# Side-chain requirements of a minibinder against co-chaperonin GroES

The binder covered a surface of the co-chaperonin GroES made up of several strands, a short helix and their neighbouring loops. Nonpolar side chains lay there among acidic and basic ones, together with backbone groups available for hydrogen bonding.

Target sequence: MRLKPLGDRVVVKVIQAEEVTKGGVILPGTAKEKPQQGEVVAVGTGEYIDGKKVELEVKVGDRVIFSKYAGTEVKLDGEEYLLLRESDILAIIE

Starting minibinder, 85 residues: SVMAAILREVERVGERKVEAARGNLDSFPEPELTPIVIRAITKQARRRMAVRLGRPLTPAEDRFLRRLATGIAEREIPAAYRAAQ

Structure prediction before any mutation:
Amino acid sequence: MRLKPLGDRVVVKVIQAEEVTKGGVILPGTAKEKPQQGEVVAVGTGEYIDGKKVELEVKVGDRVIFSKYAGTEVKLDGEEYLLLRESDILAIIE
Amino acid sequence: SVMAAILREVERVGERKVEAARGNLDSFPEPELTPIVIRAITKQARRRMAVRLGRPLTPAEDRFLRRLATGIAEREIPAAYRAAQ
């Protein structure tokens, strides 16, 4: 069973991040909290702007940093995921 | 005009990315968060404008967009750190 988000929604699997990424976002040793990171497992159908479909910026497999205050937990076959809006995503880790 | 549309799009995207950044003030020092927000605003606004226009932005349009994104982040991110103190 798999969740297909609609619109600007994105499903992420949260990563218990103990490392910083090779993509250039590095947590300094003085950070008070680790950023929440996740892997995108599903992306929404897109937004419409002036009648034109805009695909979401993120793709399945992307690793993202998002607002720690955002998202709704969902269970999918016994695994926990987080349902976000694209606007909750601060950065894609490259 | 195209420039007016760019302004509106950057402001809309900027508001959302600044709000996402407010959820990350404890994870990044200010000098590191500001560039991240600039890139986030720029990347998303550029993508959305290219769809609206049906073409990539010209270099001049892209420079304008980047300046607006930079201005938003450099104003809003330091203010967010001050407000959190």
């Amino acid at each position: 069973m798999r969740l297909k988000p609609l619109g600007d929604r994105v499903v992420v699997k949260v990563i218990q991040a103990e490392e910083v990424t090779k993509g250039g976002v590095i947590l300094p040793g003085t950070a008070k909290e680790k950023p929440q990171q996740g892997e995108v497992v599903a992306v929404g159908t897109g937004e419409y702007i002036d009648g034109k479909k805009v695909e979401l910026e993120v793709k399945v497999g992307d690793r993202v940093i998002f607002s720690k205050y955002a998202g709704t937990e969902v269970k999918l076959d016994g695994e926990e995921y987080l349902l976000l809006r694209e606007s909750d995503i601060l950065a894609i880790i490259e | 005009s195209v420039m007016a549309a760019i302004l509106r799009e950057v402001e809309r995207v900027g508001e959302r990315k600044v709000e996402a950044a407010r959820g990350n003030l404890d994870s990044f020092p200010e000098p590191e968060l500001t560039p991240i927000v600039i890139r986030a605003i720029t990347k998303q606004a550029r993508r959305r404008m290219a769809v609206r226009l049906g073409r990539p932005l010209t270099p001049a349009e892209d420079r304008f967009l980047r300046r607006l994104a930079t201005g938003i982040a450099e104003r809003e991110i330091p203010a967010a750190y001050r407000a959190a103190q």

The binder's first helix lay against target residues K32 to P35, K68 and S87 to L90. Its second helix reached target E86, L90 and the stretch from E47 to E57. Each variant was made from the best design so far, the incumbent, and compared with it. Every structure and outcome described here was computed, and none was measured in a laboratory.

## 1. Position 24

The first variant changed N to Q at position 24, where the asparagine in the first helix rested against target L90. It came out behind in the prediction and was set aside. No reliable placement on the target emerged, so contacts could not explain the result, though the extra methylene may have been hard to accommodate.

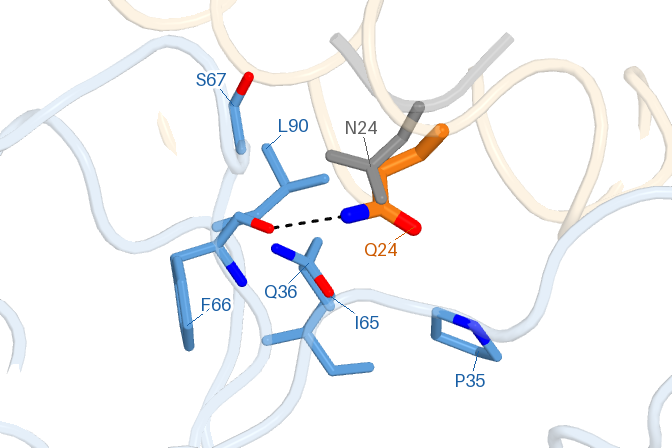
N to Q at position 24 near target F66 and L90, with the old side chain gray, the new one orange and target residues blue. Throughout, dashed lines are the polar contacts of just the one model drawn; the text counts only contacts that most of the models share.

## 2. Position 26

Binder D26 formed a salt bridge with target K68 and backbone hydrogen bonds with target K32 and E33, close to the like charge of E33. Substituting D to E at position 26 left the prediction about level, and the incumbent stayed. Glutamate preserved the bridge, the backbone bonds and the nearby like charge, which probably explained the similar result.

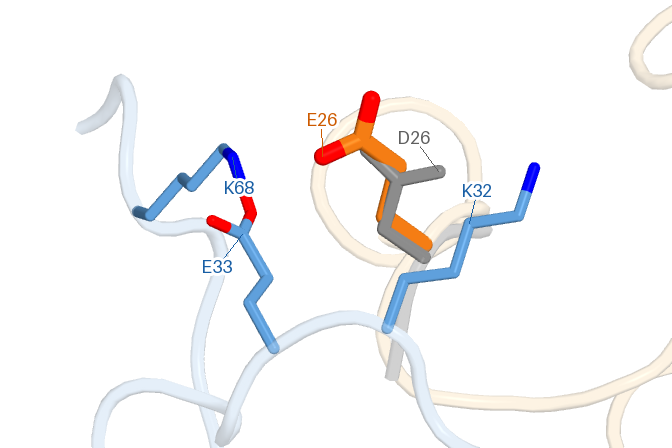
D to E at position 26, with target K32, E33 and K68.

## 3. Position 43

The substitution K to S at position 43 removed a second-helix lysine that lay against target E57 and paired with target E94. The variant came out roughly even and was not kept. Serine hydrogen-bonded to target E57, perhaps compensating for the lost salt bridge.

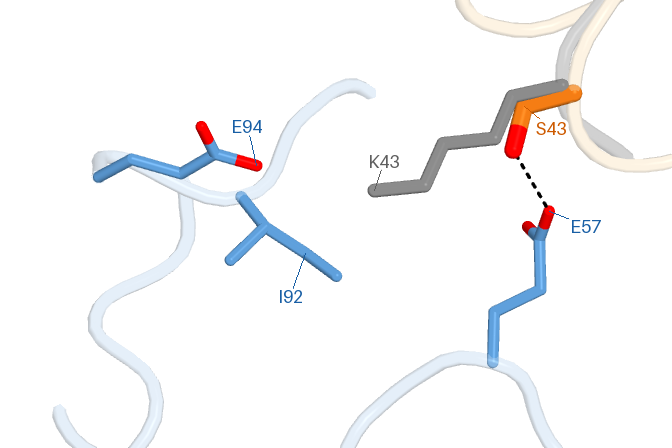
K to S at position 43, with target E57, I92 and E94.

## 4. Position 36

In the second helix, binder I36 made a nonpolar contact with target L90. With I to R at position 36, the design came out behind in the prediction. Its bound arrangement was uncertain, but a long, charged side chain plausibly suited the neighbouring leucine poorly.

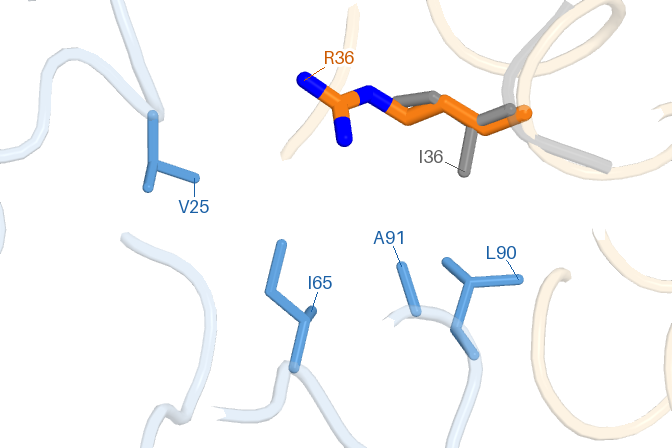
I to R at position 36, with target I65, L90 and A91.

## 5. Position 47

This variant carried R to M at position 47, replacing an arginine that hydrogen-bonded to the backbone of target E55 and L56 and leaned on E57. It came out neither ahead nor behind, and arginine was retained. Methionine packed against target V54 and E57, while binder R52 lost its backbone hydrogen bond to target K52. Nonpolar packing may have offset the missing polar interactions.

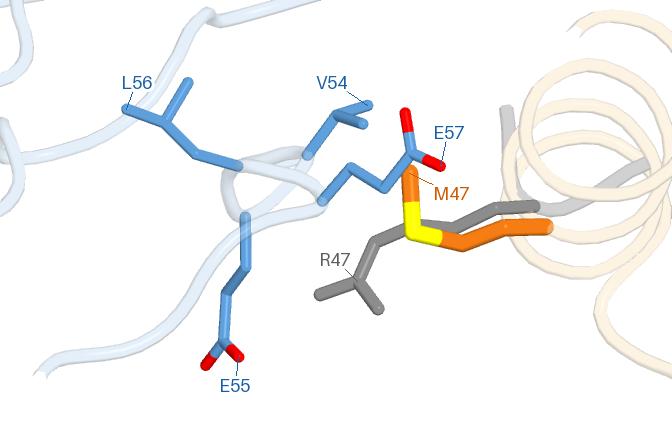
R to M at position 47, with target V54 through E57.

## 6. Position 23

Binder G23, in the first helix, only grazed target S67, K68 and Y69. Changing G to V at position 23 put the variant behind in the prediction, without a dependable binding geometry. A branched side chain may not have fitted where the helix approached this target loop.

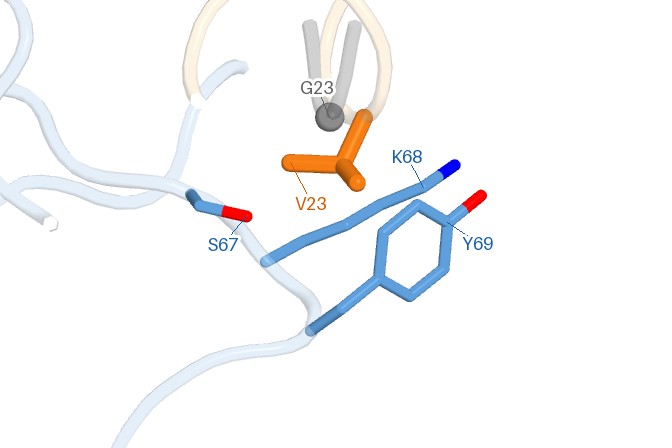
G to V at position 23, overlaid on the earlier design's pose beside target S67, K68 and Y69.

## 7. Position 26

The substitution D to S at position 26 removed the aspartate that engaged target K32, E33 and K68. The prediction was about unchanged, and the incumbent stood. Serine hydrogen-bonded to target E33 in place of the earlier contacts. The new bond and relief from charge repulsion may have balanced the loss of the salt bridge and backbone bonds.

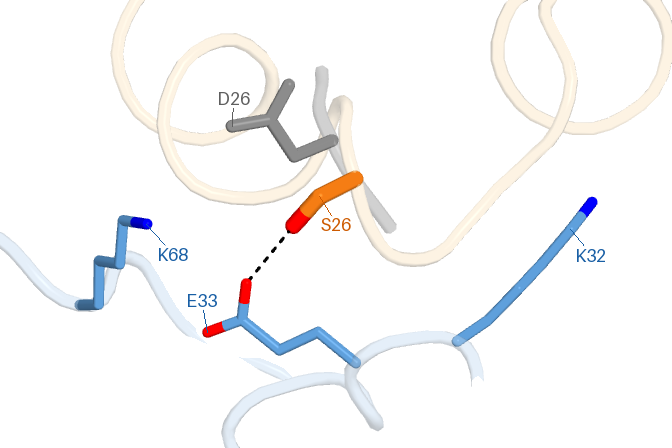
D to S at position 26, with target K32, E33 and K68.

## 8. Position 47

With R to K at position 47, another basic residue replaced the arginine that contacted target E55, L56 and E57. This variant came out level and was not adopted. Lysine kept the bonds to the target backbone and lay against target E55, while binder D26 stopped packing against target K32. The amine apparently served about as well as the guanidinium as a hydrogen-bond donor.

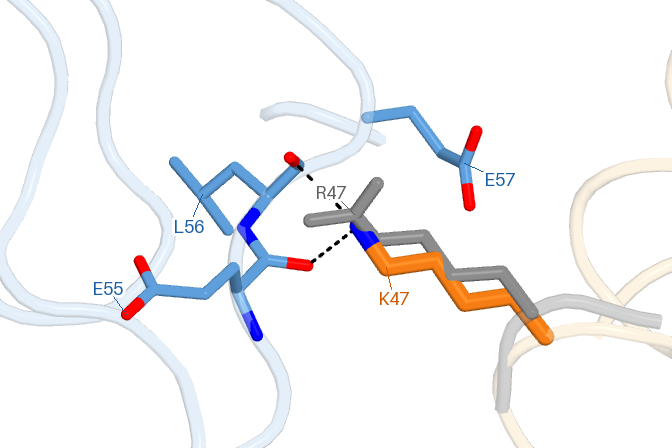
R to K at position 47, with target E55, L56 and E57.

## 9. Positions 16 and 43

This variant combined R to Q at position 16 with K to S at position 43. The arginine had rested on target S87, and the lysine had contacted target E57 and E94. The pair came out ahead in the prediction and became the incumbent.

Glutamine still touched target S87, and serine hydrogen-bonded to target E57. Binder K17 gained a bond to the backbone of target E86, and binder F28 reached target I65. Binder D26 lost its backbone bonds to target K32 and E33 but escaped the nearby like charge. Since serine alone had made little difference, the gain probably depended on glutamine, by itself or in combination with serine.

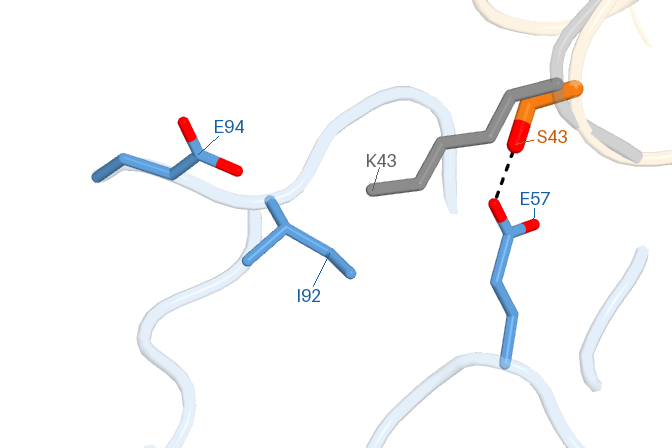
K to S at position 43, with target E57, I92 and E94.

## 10. Position 52

Binder R52 lay against target I49 and formed a salt bridge with target D50. The charge reversal R to D at position 52 came out behind the new incumbent. Aspartate made a backbone hydrogen bond to target K52, but lost the packing and placed its negative charge near target D50. Exchanging attraction for repulsion was the likely cost.

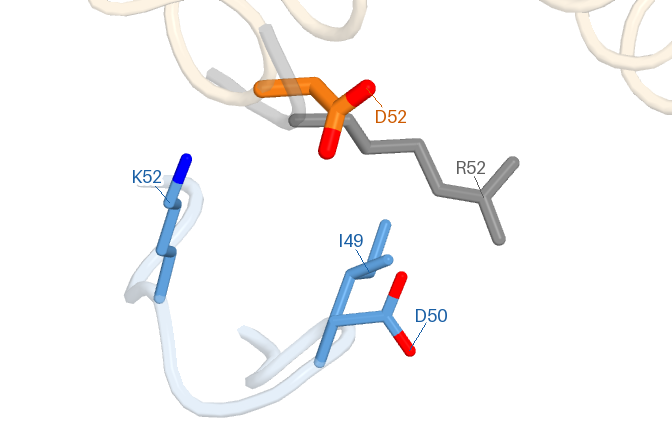
R to D at position 52, with target I49, D50 and K52.

## 11. Positions 28 and 36

The substitutions F to I at position 28 and I to N at position 36 were made together. The loop phenylalanine had packed against target P35 and I65, and the original isoleucine against target L90. In the prediction, the variant came out behind. Both replacements only brushed the target, and binder S27 lost a bond to the backbone of target K34. Reduced nonpolar packing was a plausible cause, although neither substitution was tested alone.

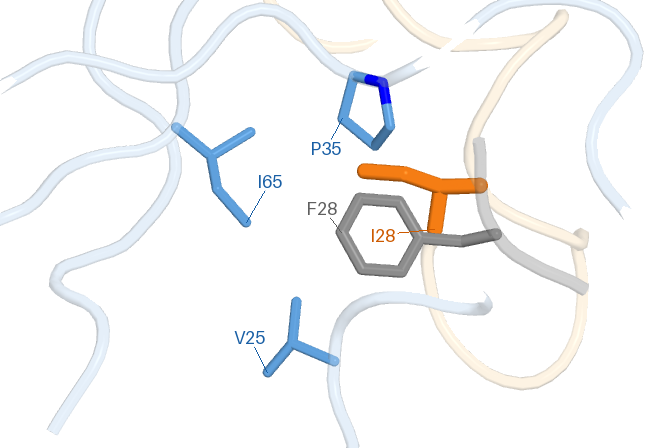
F to I at position 28, with target V25, P35 and I65.

## 12. Position 40

Binder A40, in the second helix, scarcely reached target L90. Substituting A to W at position 40 left the design behind the incumbent. Tryptophan contacted target E57, L90, A91 and I92, but binder K17 lost its bond to the backbone of target E86, and binder D26 again approached the charge of target E33. The large ring may have gained its contacts by disturbing the fit elsewhere.

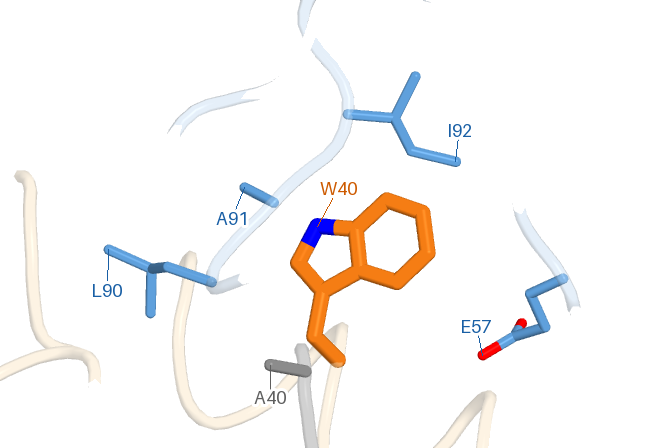
A to W at position 40, with target E57, L90, A91 and I92.

## 13. Position 29

The substitution P to G at position 29 altered a loop residue that had no persistent target contact in the incumbent. The variant came out ahead in the prediction and was carried forward. Glycine only skimmed target K32, but binder D26 gained packing and a backbone hydrogen bond with target E33. A more flexible loop may have let neighbouring residues settle against the target.

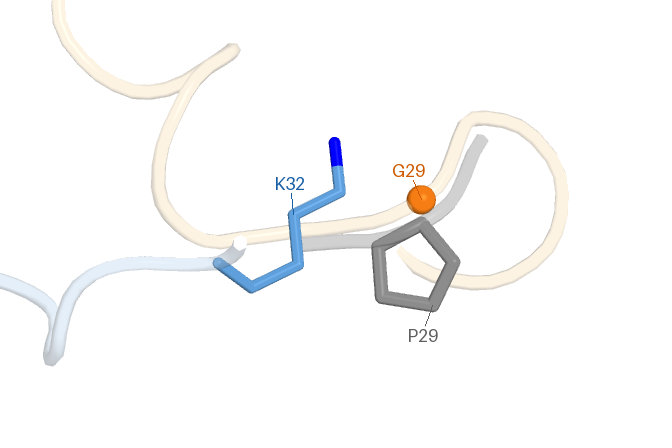
P to G at position 29, with target K32.

## 14. Position 51

Binder V51, in the second helix, sat against target K52 and V54. The change V to L at position 51 came out far behind in the prediction. Although larger, leucine made only marginal contact with target V54, and binder A20 shifted from target D88 to L90. The site seemed to depend on valine's compact shape as well as its nonpolar character.

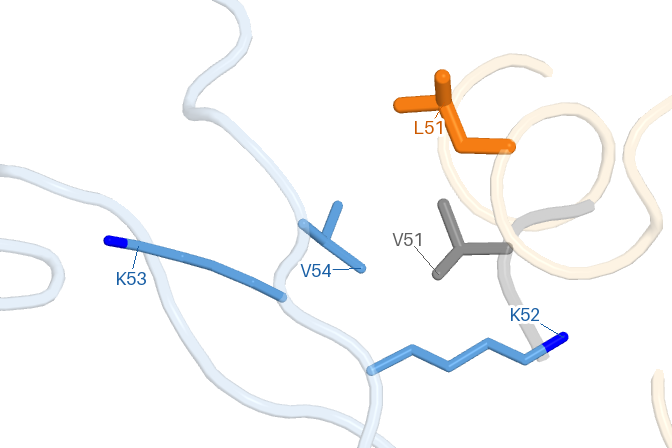
V to L at position 51, with target K52, K53 and V54.

## 15. Position 51

The same valine, packed against target K52 and V54, was replaced through V to D at position 51. This variant came out behind the incumbent. Aspartate touched target V54 and hydrogen-bonded to the backbone of target E55. Binder R48 moved from target I49 to V54, and binder A20 and R47 lost packing contacts. The new bond probably did not repay the cost of a charge beside a nonpolar side chain.

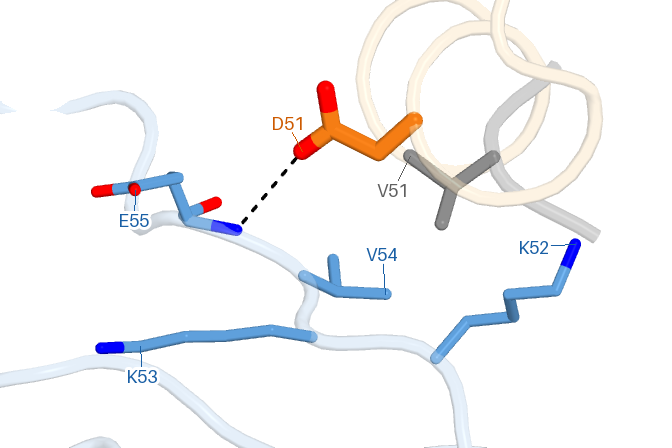
V to D at position 51, with target K52 through E55.

## 16. Positions 27 and 43

This variant paired S to V at position 27 with S to R at position 43. Binder S27 had bonded to the backbone of target E33 and touched P35, while binder S43 had bonded to target E57. The combination came out far behind in the prediction.

Valine lay against target E33, K34 and P35 without the hydrogen bond, and arginine formed a salt bridge with target E57. Binder K17 lost its bond to the backbone of target E86. Losing the hydroxyl at position 27 may have mattered, but the effects of the substitutions could not be separated.

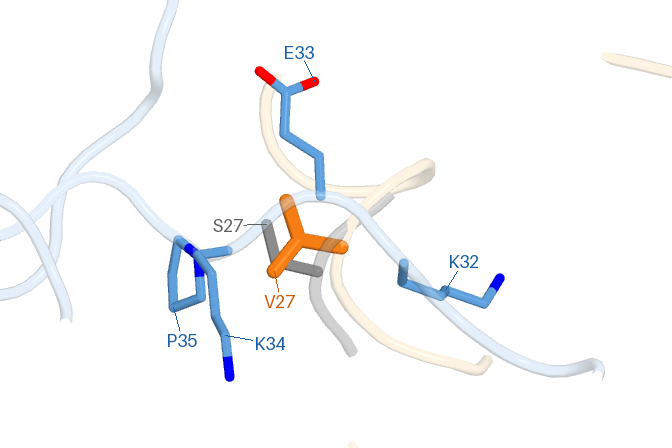
S to V at position 27, with target K32 through P35.

## 17. Position 44

Binder Q44, in the second helix, hydrogen-bonded to target E86. With Q to K at position 44, the variant came out ahead in the prediction and replaced the incumbent. Lysine formed a salt bridge with target E86, and binder R47 gained contact with target V54. A positive charge probably complemented this acidic region better than a neutral amide.

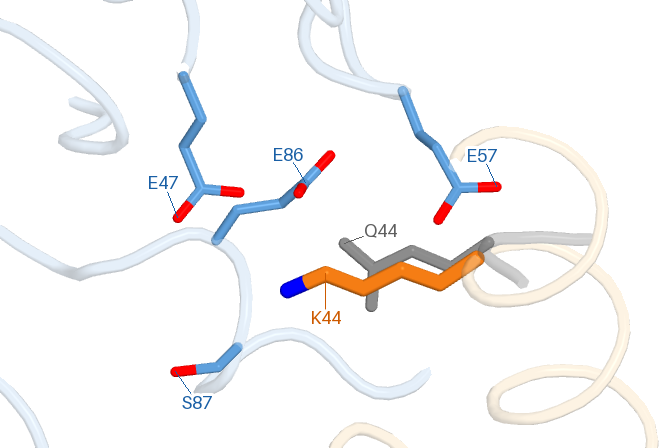
Q to K at position 44, with target E47, E57, E86 and S87.

## The resulting design and the preferences of the surface

Variant 17 was the best design overall and came out far ahead of the start, with a confidently predicted interface. It carried R to Q at position 16, P to G at position 29, K to S at position 43 and Q to K at position 44.

Final sequence: SVMAAILREVERVGEQKVEAARGNLDSFGEPELTPIVIRAITSKARRRMAVRLGRPLTPAEDRFLRRLATGIAEREIPAAYRAAQ

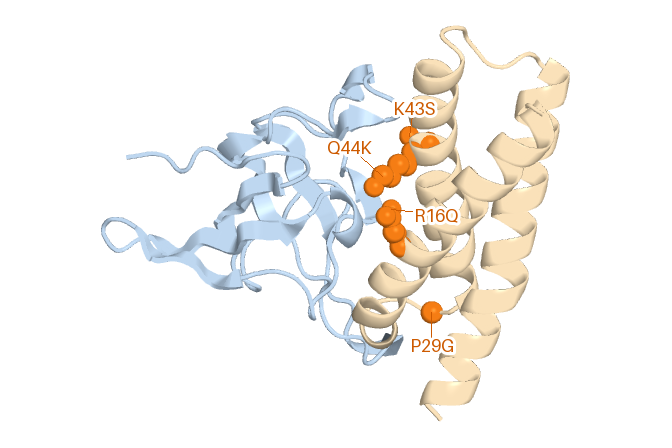
The final complex, with GroES pale blue, the binder pale orange and side chains that differ from the start as orange spheres.

Along the binder's first helix and loop, the predictions favored close fit and hydrogen bonds to the target backbone, made by binder K17, G23, N24, D26 and S27. Binder A20 and F28 supplied nonpolar packing against target L90, P35 and I65. Glycine was preferred to proline at position 29, and glutamine to arginine at 16 when accompanied by serine at 43. Position 26 tolerated glutamate or serine.

Along the second helix, the predictions favored basic residues opposite acidic ones, with binder K44, R48 and R52 facing target E86, E47 and D50 respectively, although position 48 was never varied. They also favored keeping nonpolar isoleucine at 36, small alanine at 40 and compact valine at 51, whereas position 47 accepted lysine or methionine.

The predictions argued against the bulkier residues tried at binder positions 23, 24, 40 and 51, against arginine at 36, and against aspartate at 51 or 52. They also disfavored isoleucine at 28 combined with asparagine at 36, and valine at 27 combined with arginine at 43. Overall, this surface appeared to reward matching shape and charge more than added bulk.